A proline in a surface loop is the landmark of this site, nestled against the second and third helices of a 63-residue minibinder. It belongs to the target, a bacterial PsbP C-terminal domain-containing protein.

Target sequence: MDRRLYRTKYSIAILTLLLPNPLATPQASNPVRQSSSKSSTKSSAPAKTSAPDLGTMTDSTYRNTFFGFSYKIPFGWVERTEDMREEGDAGKSLVLLAAFERPPEATGNTVNSAVVIAAESVSTYPGLKTAADYFGPLSEVTLSKGFKVVNEPFDFSGGANQLVRGDFSKEVGTLTMHQSSVVLVKKGYVVSFTVIGGSEDEVDGLLEKLSFTAGSASRKNPKSK

Starting binder: MSEESEERRLFREILLRQSFTAAVLAYIELYIYISLAPEGGGPPYTAEEAEEILREVWRAYRR

Predicted starting complex, target first:
Amino acid sequence: MDRRLYRTKYSIAILTLLLPNPLATPQASNPVRQSSSKSSTKSSAPAKTSAPDLGTMTDSTYRNTFFGFSYKIPFGWVERTEDMREEGDAGKSLVLLAAFERPPEATGNTVNSAVVIAAESVSTYPGLKTAADYFGPLSEVTLSKGFKVVNEPFDFSGGANQLVRGDFSKEVGTLTMHQSSVVLVKKGYVVSFTVIGGSEDEVDGLLEKLSFTAGSASRKNPKSK
Amino acid sequence: MSEESEERRLFREILLRQSFTAAVLAYIELYIYISLAPEGGGPPYTAEEAEEILREVWRAYRR
């Protein structure tokens, strides 16, 4: 009787305690009261590249031509992308793809593997220039959640793109979560690829479903000046 | 102490406090935990409970 109520409250309290400290609740504040600045710019076409492309999905393959990559979602996985998007996310930070091996309520005795791809404007971070610059704080957040470093950050190839990858693990009961985080800085955004699985081999296999195109890198005359 | 640029220190502080990355990682970990948390003989969460918990945590981090 009371166990159900106790369990529900206890589970929520534990998950809340796993979050970063409460000082990280960014809400506070008022985001803005839109300041009626003169956005009366009729300039309709925002510089064509002012907002990140959301990408498209066809036959379980996510493709983003703005960032130049595609990801083939494993057969039978569940897409959660829309659950991680909110109005007002476009333009600064947003999830491009989120896919999980099983629905959250489908319990099992294996890690429910995940792939989440997200983009965040570099303008949020003064002084950020490279993927390596972002990876330091990324590691701190990851370690603060109880992960351990398995492989320190290293260069990771993605066609003509320069990527940084780091590998982490965390014990959960008798299971080990294996996480690889991959970071790319491109077109004014930090693009992060977070892959979690039940083994290093599974994570590597999930990363092999990520493909980069060389299309934007082959352009030699940026403009005909 | 260190002449480490103020920008770098500010960047780290922003990333740790209001990090979109922290929200993404928290969501993933919660998703996995829900699917691994059977404590009795029955299912630990219904689909509706799981959706509500995930939405609440995501909103808390994004606000």

All structures and changes in binding described here are computed predictions, not laboratory observations. Each step makes substitutions in the baseline, the best binder so far, and they are carried forward only where stated. Target residues are always labelled as such; all others are the binder's.

## Step 1: Positions 39 and 54

With E39→D and L54→F, the design is expected to be a weaker binder. Neither acid at position 39 holds a contact, and F54 on helix 3 rests on target P104, the landmark proline, as leucine does. The binder shifts, however, and F11 loses target Y125, L128 and Y134. The bulkier ring may disturb how the binder sits.

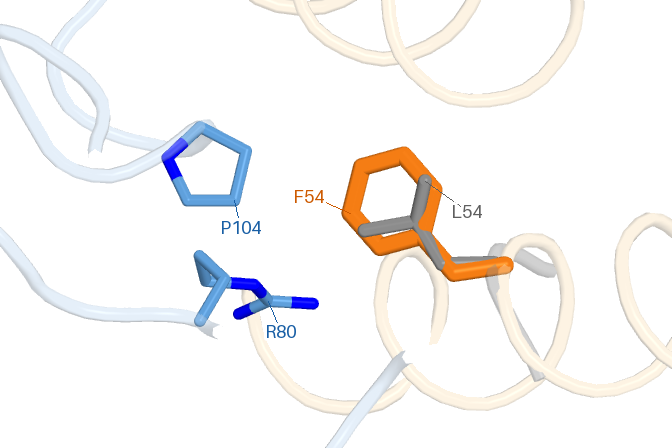
L54→F beside target R80 and P104, with the old side chain gray, the new one orange and target residues blue. Dashes in these pictures mark polar contacts in a single prediction; the text follows the consensus of the predictions, so the two can differ.

## Step 2: Positions 47 and 61

A47→H and Y61→D give what is expected to be a weaker binder. H47 adds a hydrogen bond to target E105, but D61 gives up the tyrosine's packing against target L19 and its hydrogen bond to target K145. The short aspartate plausibly costs more than the histidine earns.

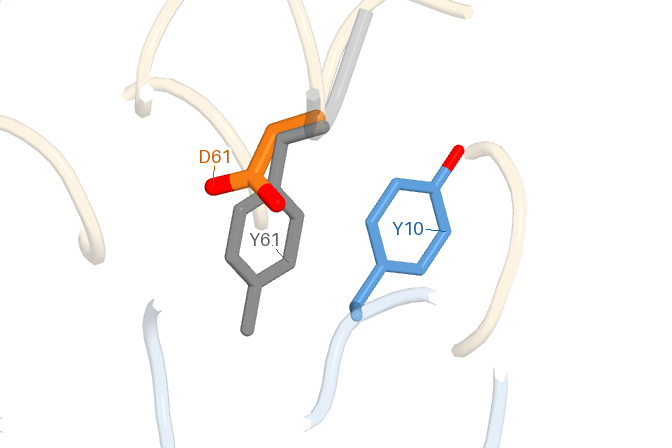
Y61→D, shown with target Y10.

## Step 3: Positions 11 and 28

Combining F11→Y with I28→N is expected to make a far weaker binder. No reliable placement emerges, so only the old contacts offer clues. F11 lies against target Y125, L128, Y134 and P137, while I28 on helix 2 meets target strand residues F100, V116, T194 and I196. A polar amide probably suits that largely hydrophobic surface poorly, though either substitution could be responsible.

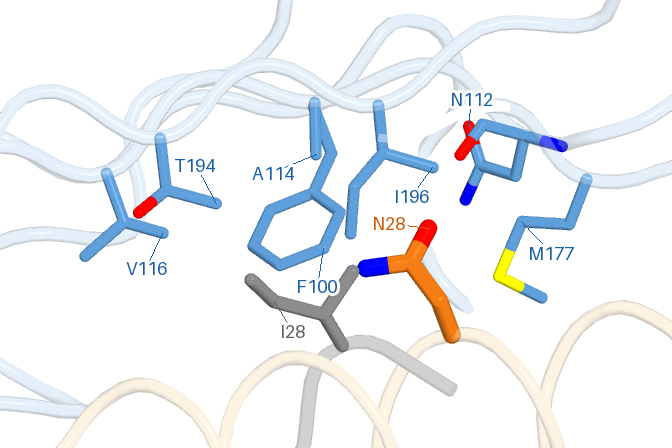
I28→N among target F100, V116, T194 and I196.

## Step 4: Positions 31 and 49

The variant carrying Y31→E and E49→D is predicted to be a weaker binder. Position 49 stays off the interface. Y31 fits among target R80, F100, N112 and the R102–P104 loop, hydrogen bonding to its backbone. Glutamate gains a salt bridge to target R80 but loses that bond and part of the packing, suggesting that charge cannot replace the ring.

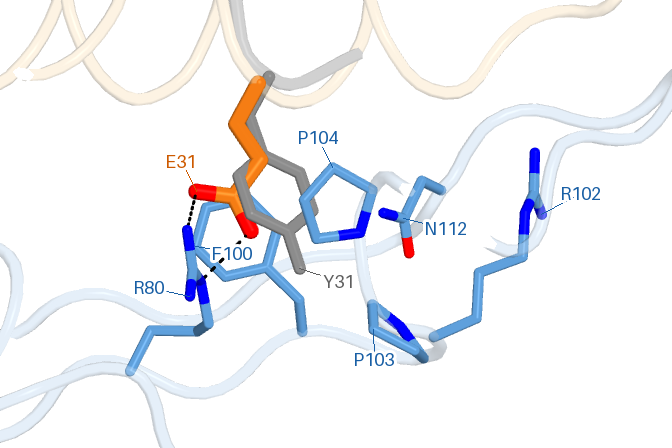
Y31→E with target R80, F100, R102 and P104.

## Step 5: Positions 11 and 35

F11→H plus S35→R yields a much weaker predicted binder, with no trustworthy bound structure. In the baseline, S35 tucks against target P104 and N112, close enough for a backbone hydrogen bond to target G108. Arginine may crowd this loop, but its effect cannot be separated from that of the more polar ring at 11.

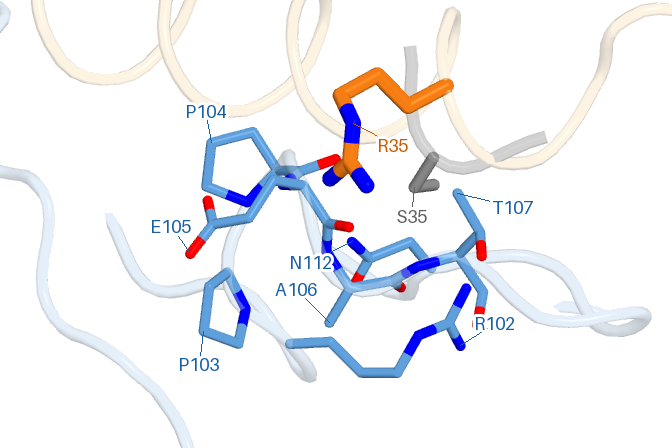
S35→R beside target R102–T107 and N112.

## Step 6: Positions 16 and 17

After L16→I and R17→A, the binder is expected to be about as strong as before. Position 16 loses target V141, position 17 loses a glancing contact with target T25, and F11 slips off several partners. These helix 1 contacts seem to contribute little.

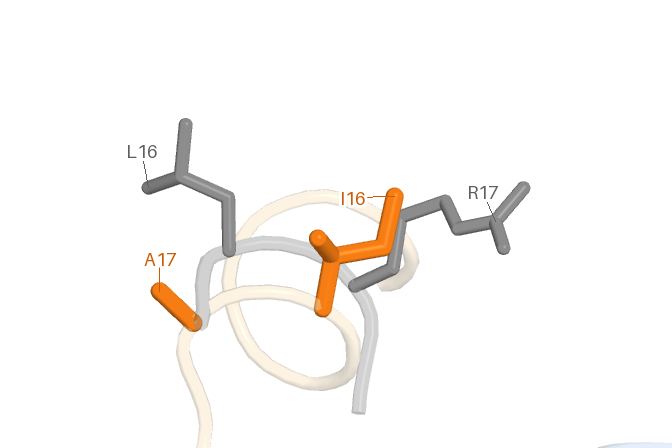
L16→I and R17→A on the binder.

## Step 7: Position 35

S35→K alone is expected to produce a far weaker binder. The variant cannot be placed with confidence, but here the cause is isolated. A long, charged side chain probably cannot fit where serine lets the two backbones meet.

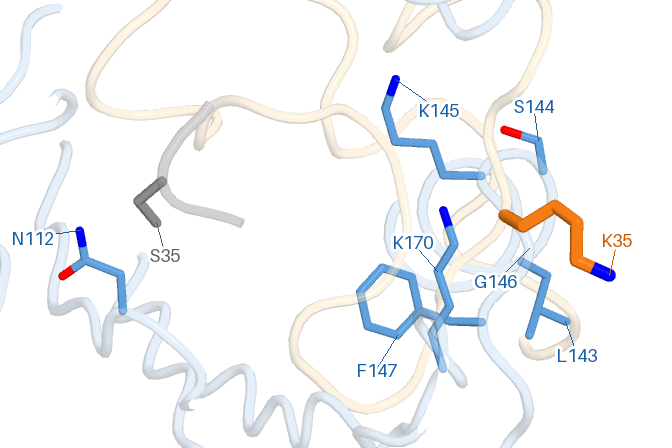
S35→K, shown with target N112, K145, F147 and K170.

## Step 8: Positions 29 and 35

With E29→F and S35→Y, a much weaker binder is predicted. F29 trades a salt bridge to target K170 for packing against target K145, F147, M177 and I196. Y35 spreads along the loop and hydrogen bonds to target R102, but the backbone bond to target G108 disappears. Added contact need not pay for lost polar pairings.

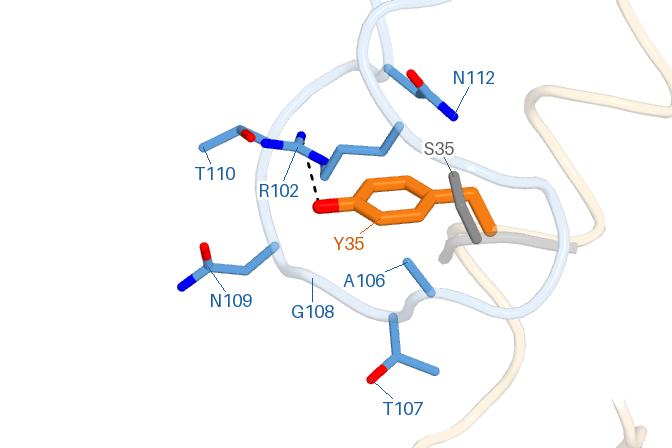
S35→Y among target R102, A106, T107, G108 and N112.

## Step 9: Positions 15 and 30

L15→S and L30→P together are expected to make a far weaker binder. Without a dependable structure, the explanation rests on chemistry. Serine withdraws a hydrophobic contact from target Y125, Y134 and P137. L30 only grazes the target, but proline lacks a backbone NH and may distort helix 2.

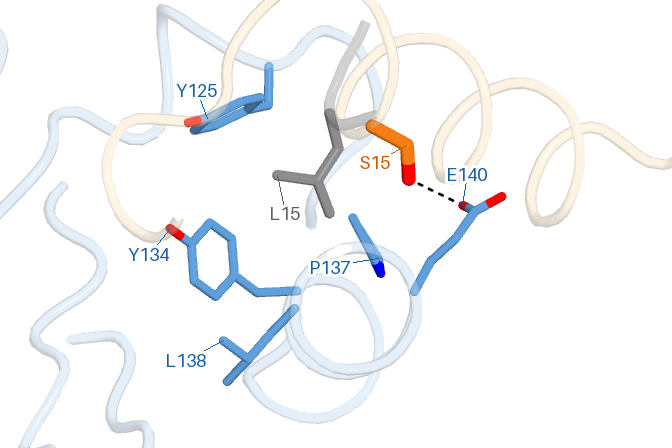
L15→S facing target Y125, Y134 and P137.

## Step 10: Positions 15 and 35

Pairing L15→V with S35→Y is expected to give a much weaker binder. The shorter valine no longer reaches target Y125, Y134 or P137. Y35 lies along target P104–T107, again without the backbone bond to target G108. Both losses may matter.

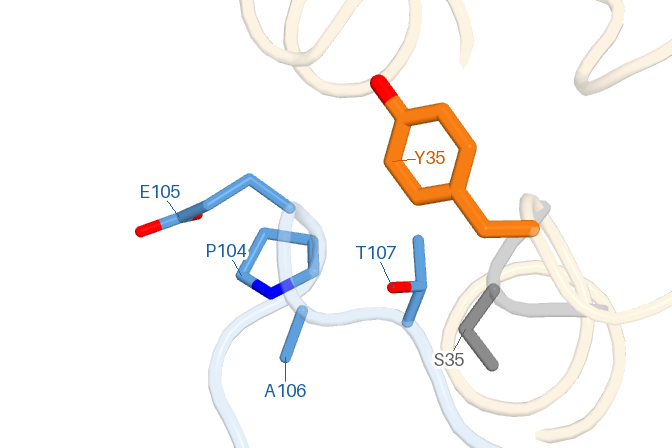
S35→Y beside target P104, E105, A106 and T107.

## Step 11: Positions 15 and 22

The design with L15→F and A22→R is expected to be a stronger binder. F15 keeps target Y125, Y134 and P137 and extends to target L138 and V141, while position 22 only brushes the surface before and after. Fuller coverage of this hydrophobic patch is the likely reason, although neither substitution is tested alone. Both enter the baseline.

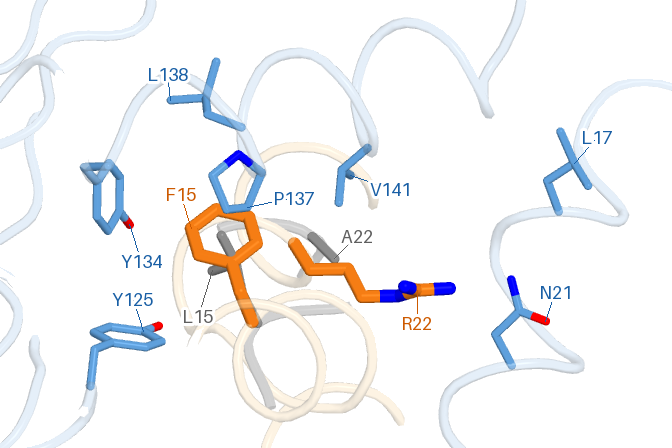
L15→F and A22→R with target Y125, Y134, P137, L138 and V141.

## Step 12: Positions 11 and 40

F11→D with G40→L gives a stronger predicted binder. D11 surrenders the ring's packing on target Y125, L128, D133 and P137, but the binder shifts and I14 picks up target L128 and D133. At the end of helix 2, L40 reaches target N109 and L175, where glycine holds nothing. Either change could supply the gain, and both are carried forward.

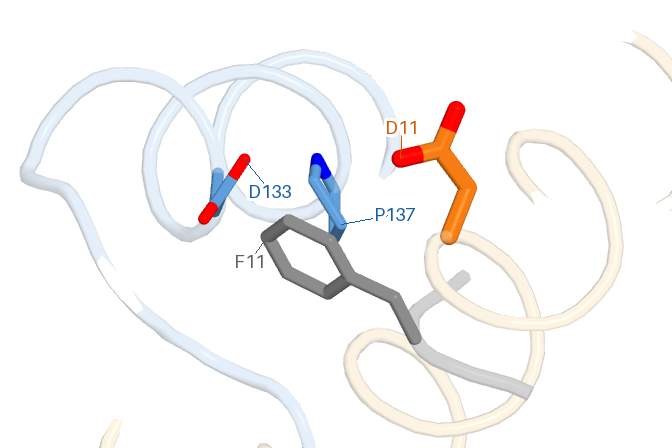
F11→D near target D133 and P137.

## Step 13: Positions 26 and 31

Introducing A26→Y and Y31→D is expected to leave a far weaker binder. Y26 gains packing on target K145. D31 forms a salt bridge with target R80 and a hydrogen bond with target N112, yet loses target P103, P104 and the backbone of target R102. As in step 4, an acid appears a poor exchange for this tyrosine.

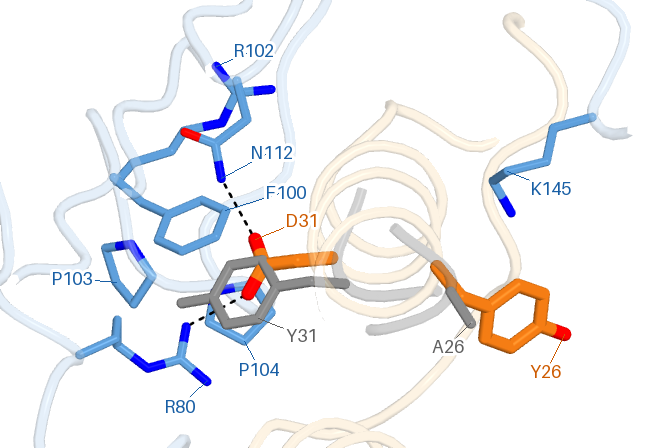
Y31→D and A26→Y with target R80, F100, P104, N112 and K145.

## Step 14: Positions 27 and 54

For Y27→I with L54→R, the prediction is a much weaker binder. I27 retains target M84 but loses target F100 and the hydrogen bond to target R80. R54 leaves target P104 for target D83, and Y31 loses its bond to the loop backbone. The cluster around the proline seems to loosen as a unit.

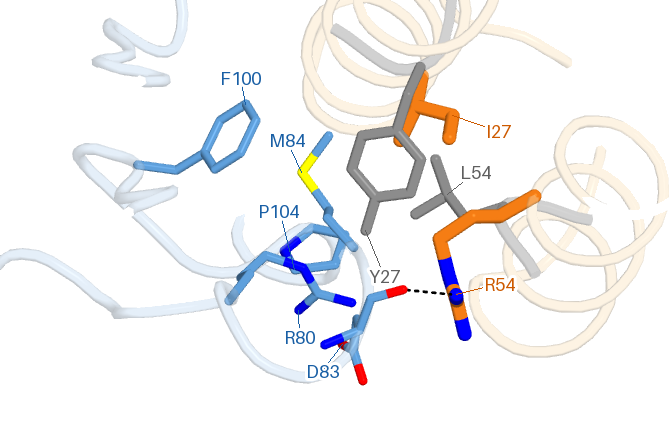
Y27→I and L54→R with target R80, D83, M84, F100 and P104.

## Step 15: Position 14

By itself, I14→R is expected to make a weaker binder. Isoleucine lies against target Y125, L128, D133 and P137, whereas arginine finds no lasting partner. A salt bridge gained between R12 and target E140 apparently does not offset the lost packing.

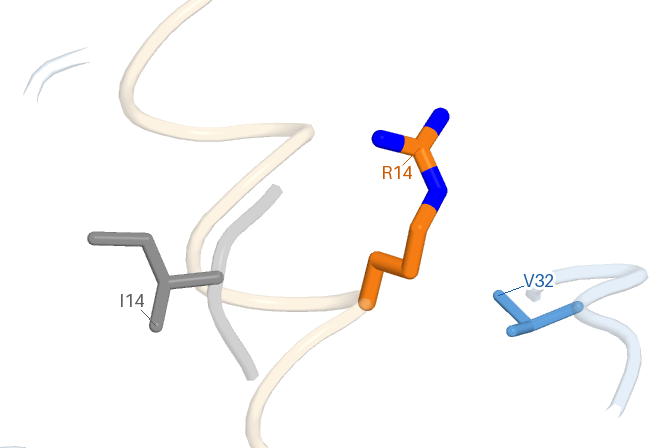
I14→R, shown with target V32.

## Step 16: Positions 14 and 20

When I14→R is joined by F20→I, predicted binding is roughly level with the baseline, which stays as it is. R14 now touches target T124 and Y125, hydrogen bonding to the former's backbone. I20 keeps the ring's partners and adds a backbone hydrogen bond to target E120. Comparison with step 15 suggests that I20 offsets the arginine's cost.

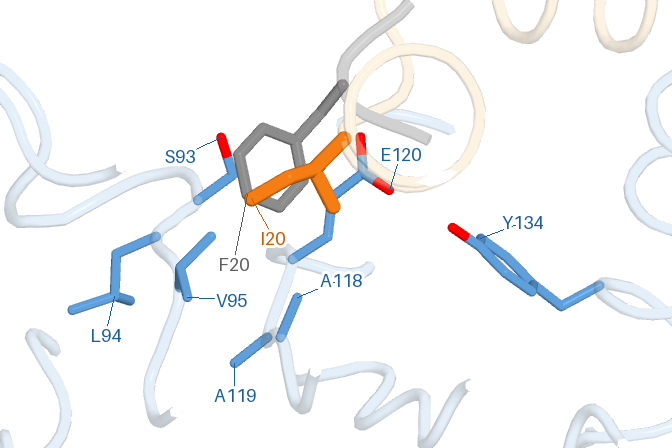
F20→I with target S93, L94, A118, E120 and Y134.

## Step 17: Position 20

With only F20→I, the design is expected to be a stronger binder, and the substitution is kept. Isoleucine meets target S93, L94, A118 and E120 just as phenylalanine does, and the backbone bond to target E120 forms again. D11 also gains a bond to the backbone of target G127. The smaller side chain may seat helix 2 more comfortably on the strands.

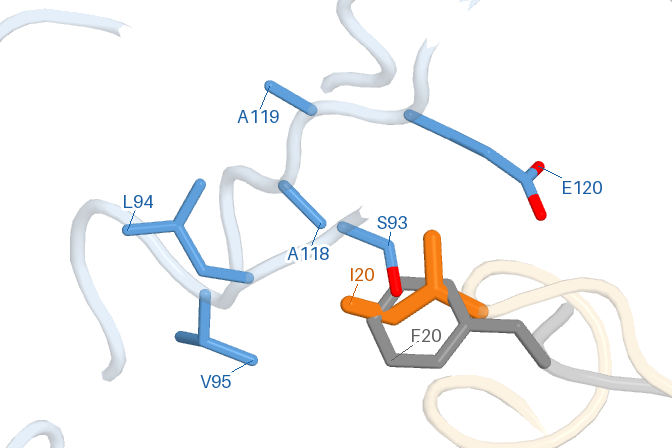
F20→I among target S93, L94, V95, A118, A119 and E120.

## What the target wants

The best design overall comes from step 17. It carries F11→D, L15→F, F20→I, A22→R and G40→L, and is expected to be a far stronger binder than the start.

Final binder: MSEESEERRLDREIFLRQSITRAVLAYIELYIYISLAPELGGPPYTAEEAEEILREVWRAYRR

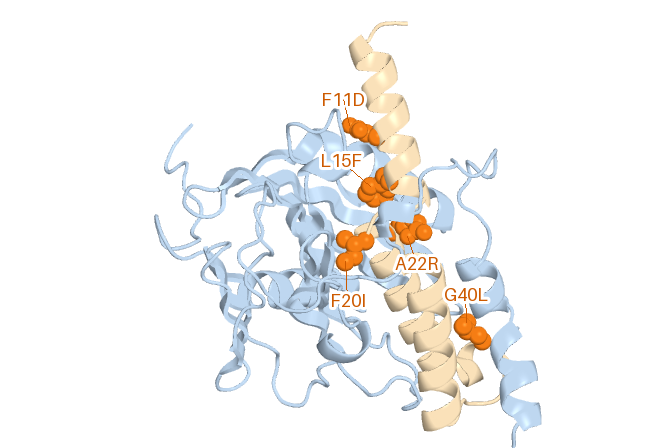
The final complex, with the target pale blue, the binder pale orange and side chains that differ from the start as orange spheres.

The predictions favor a central helix that lays aliphatic side chains on the target's strands, with isoleucine at 20 and probably at 28. Beside target R80 and F100, they favor tyrosines at 27 and 31, which combine packing with hydrogen bonds. Position 35 appears to need a small residue such as serine, so that its backbone can meet the loop containing target P104.

On helix 1, the predictions favor hydrophobic residues facing target Y125 and the target helix around P137: isoleucine at 14 and phenylalanine at 15. Position 11 need not be aromatic. Glutamate at 29 complements target K145 and K170, and leucine at 40 extends the interface, although the evidence for 11, 15, 27, 29, 31 and 40 comes only from paired substitutions.

Variants with long or bulky residues at 35, acids at 31 or smaller side chains at 15 are consistently predicted to bind more weakly. On thinner evidence, a polar residue at 28 and a proline in the middle of helix 2 are also worth avoiding.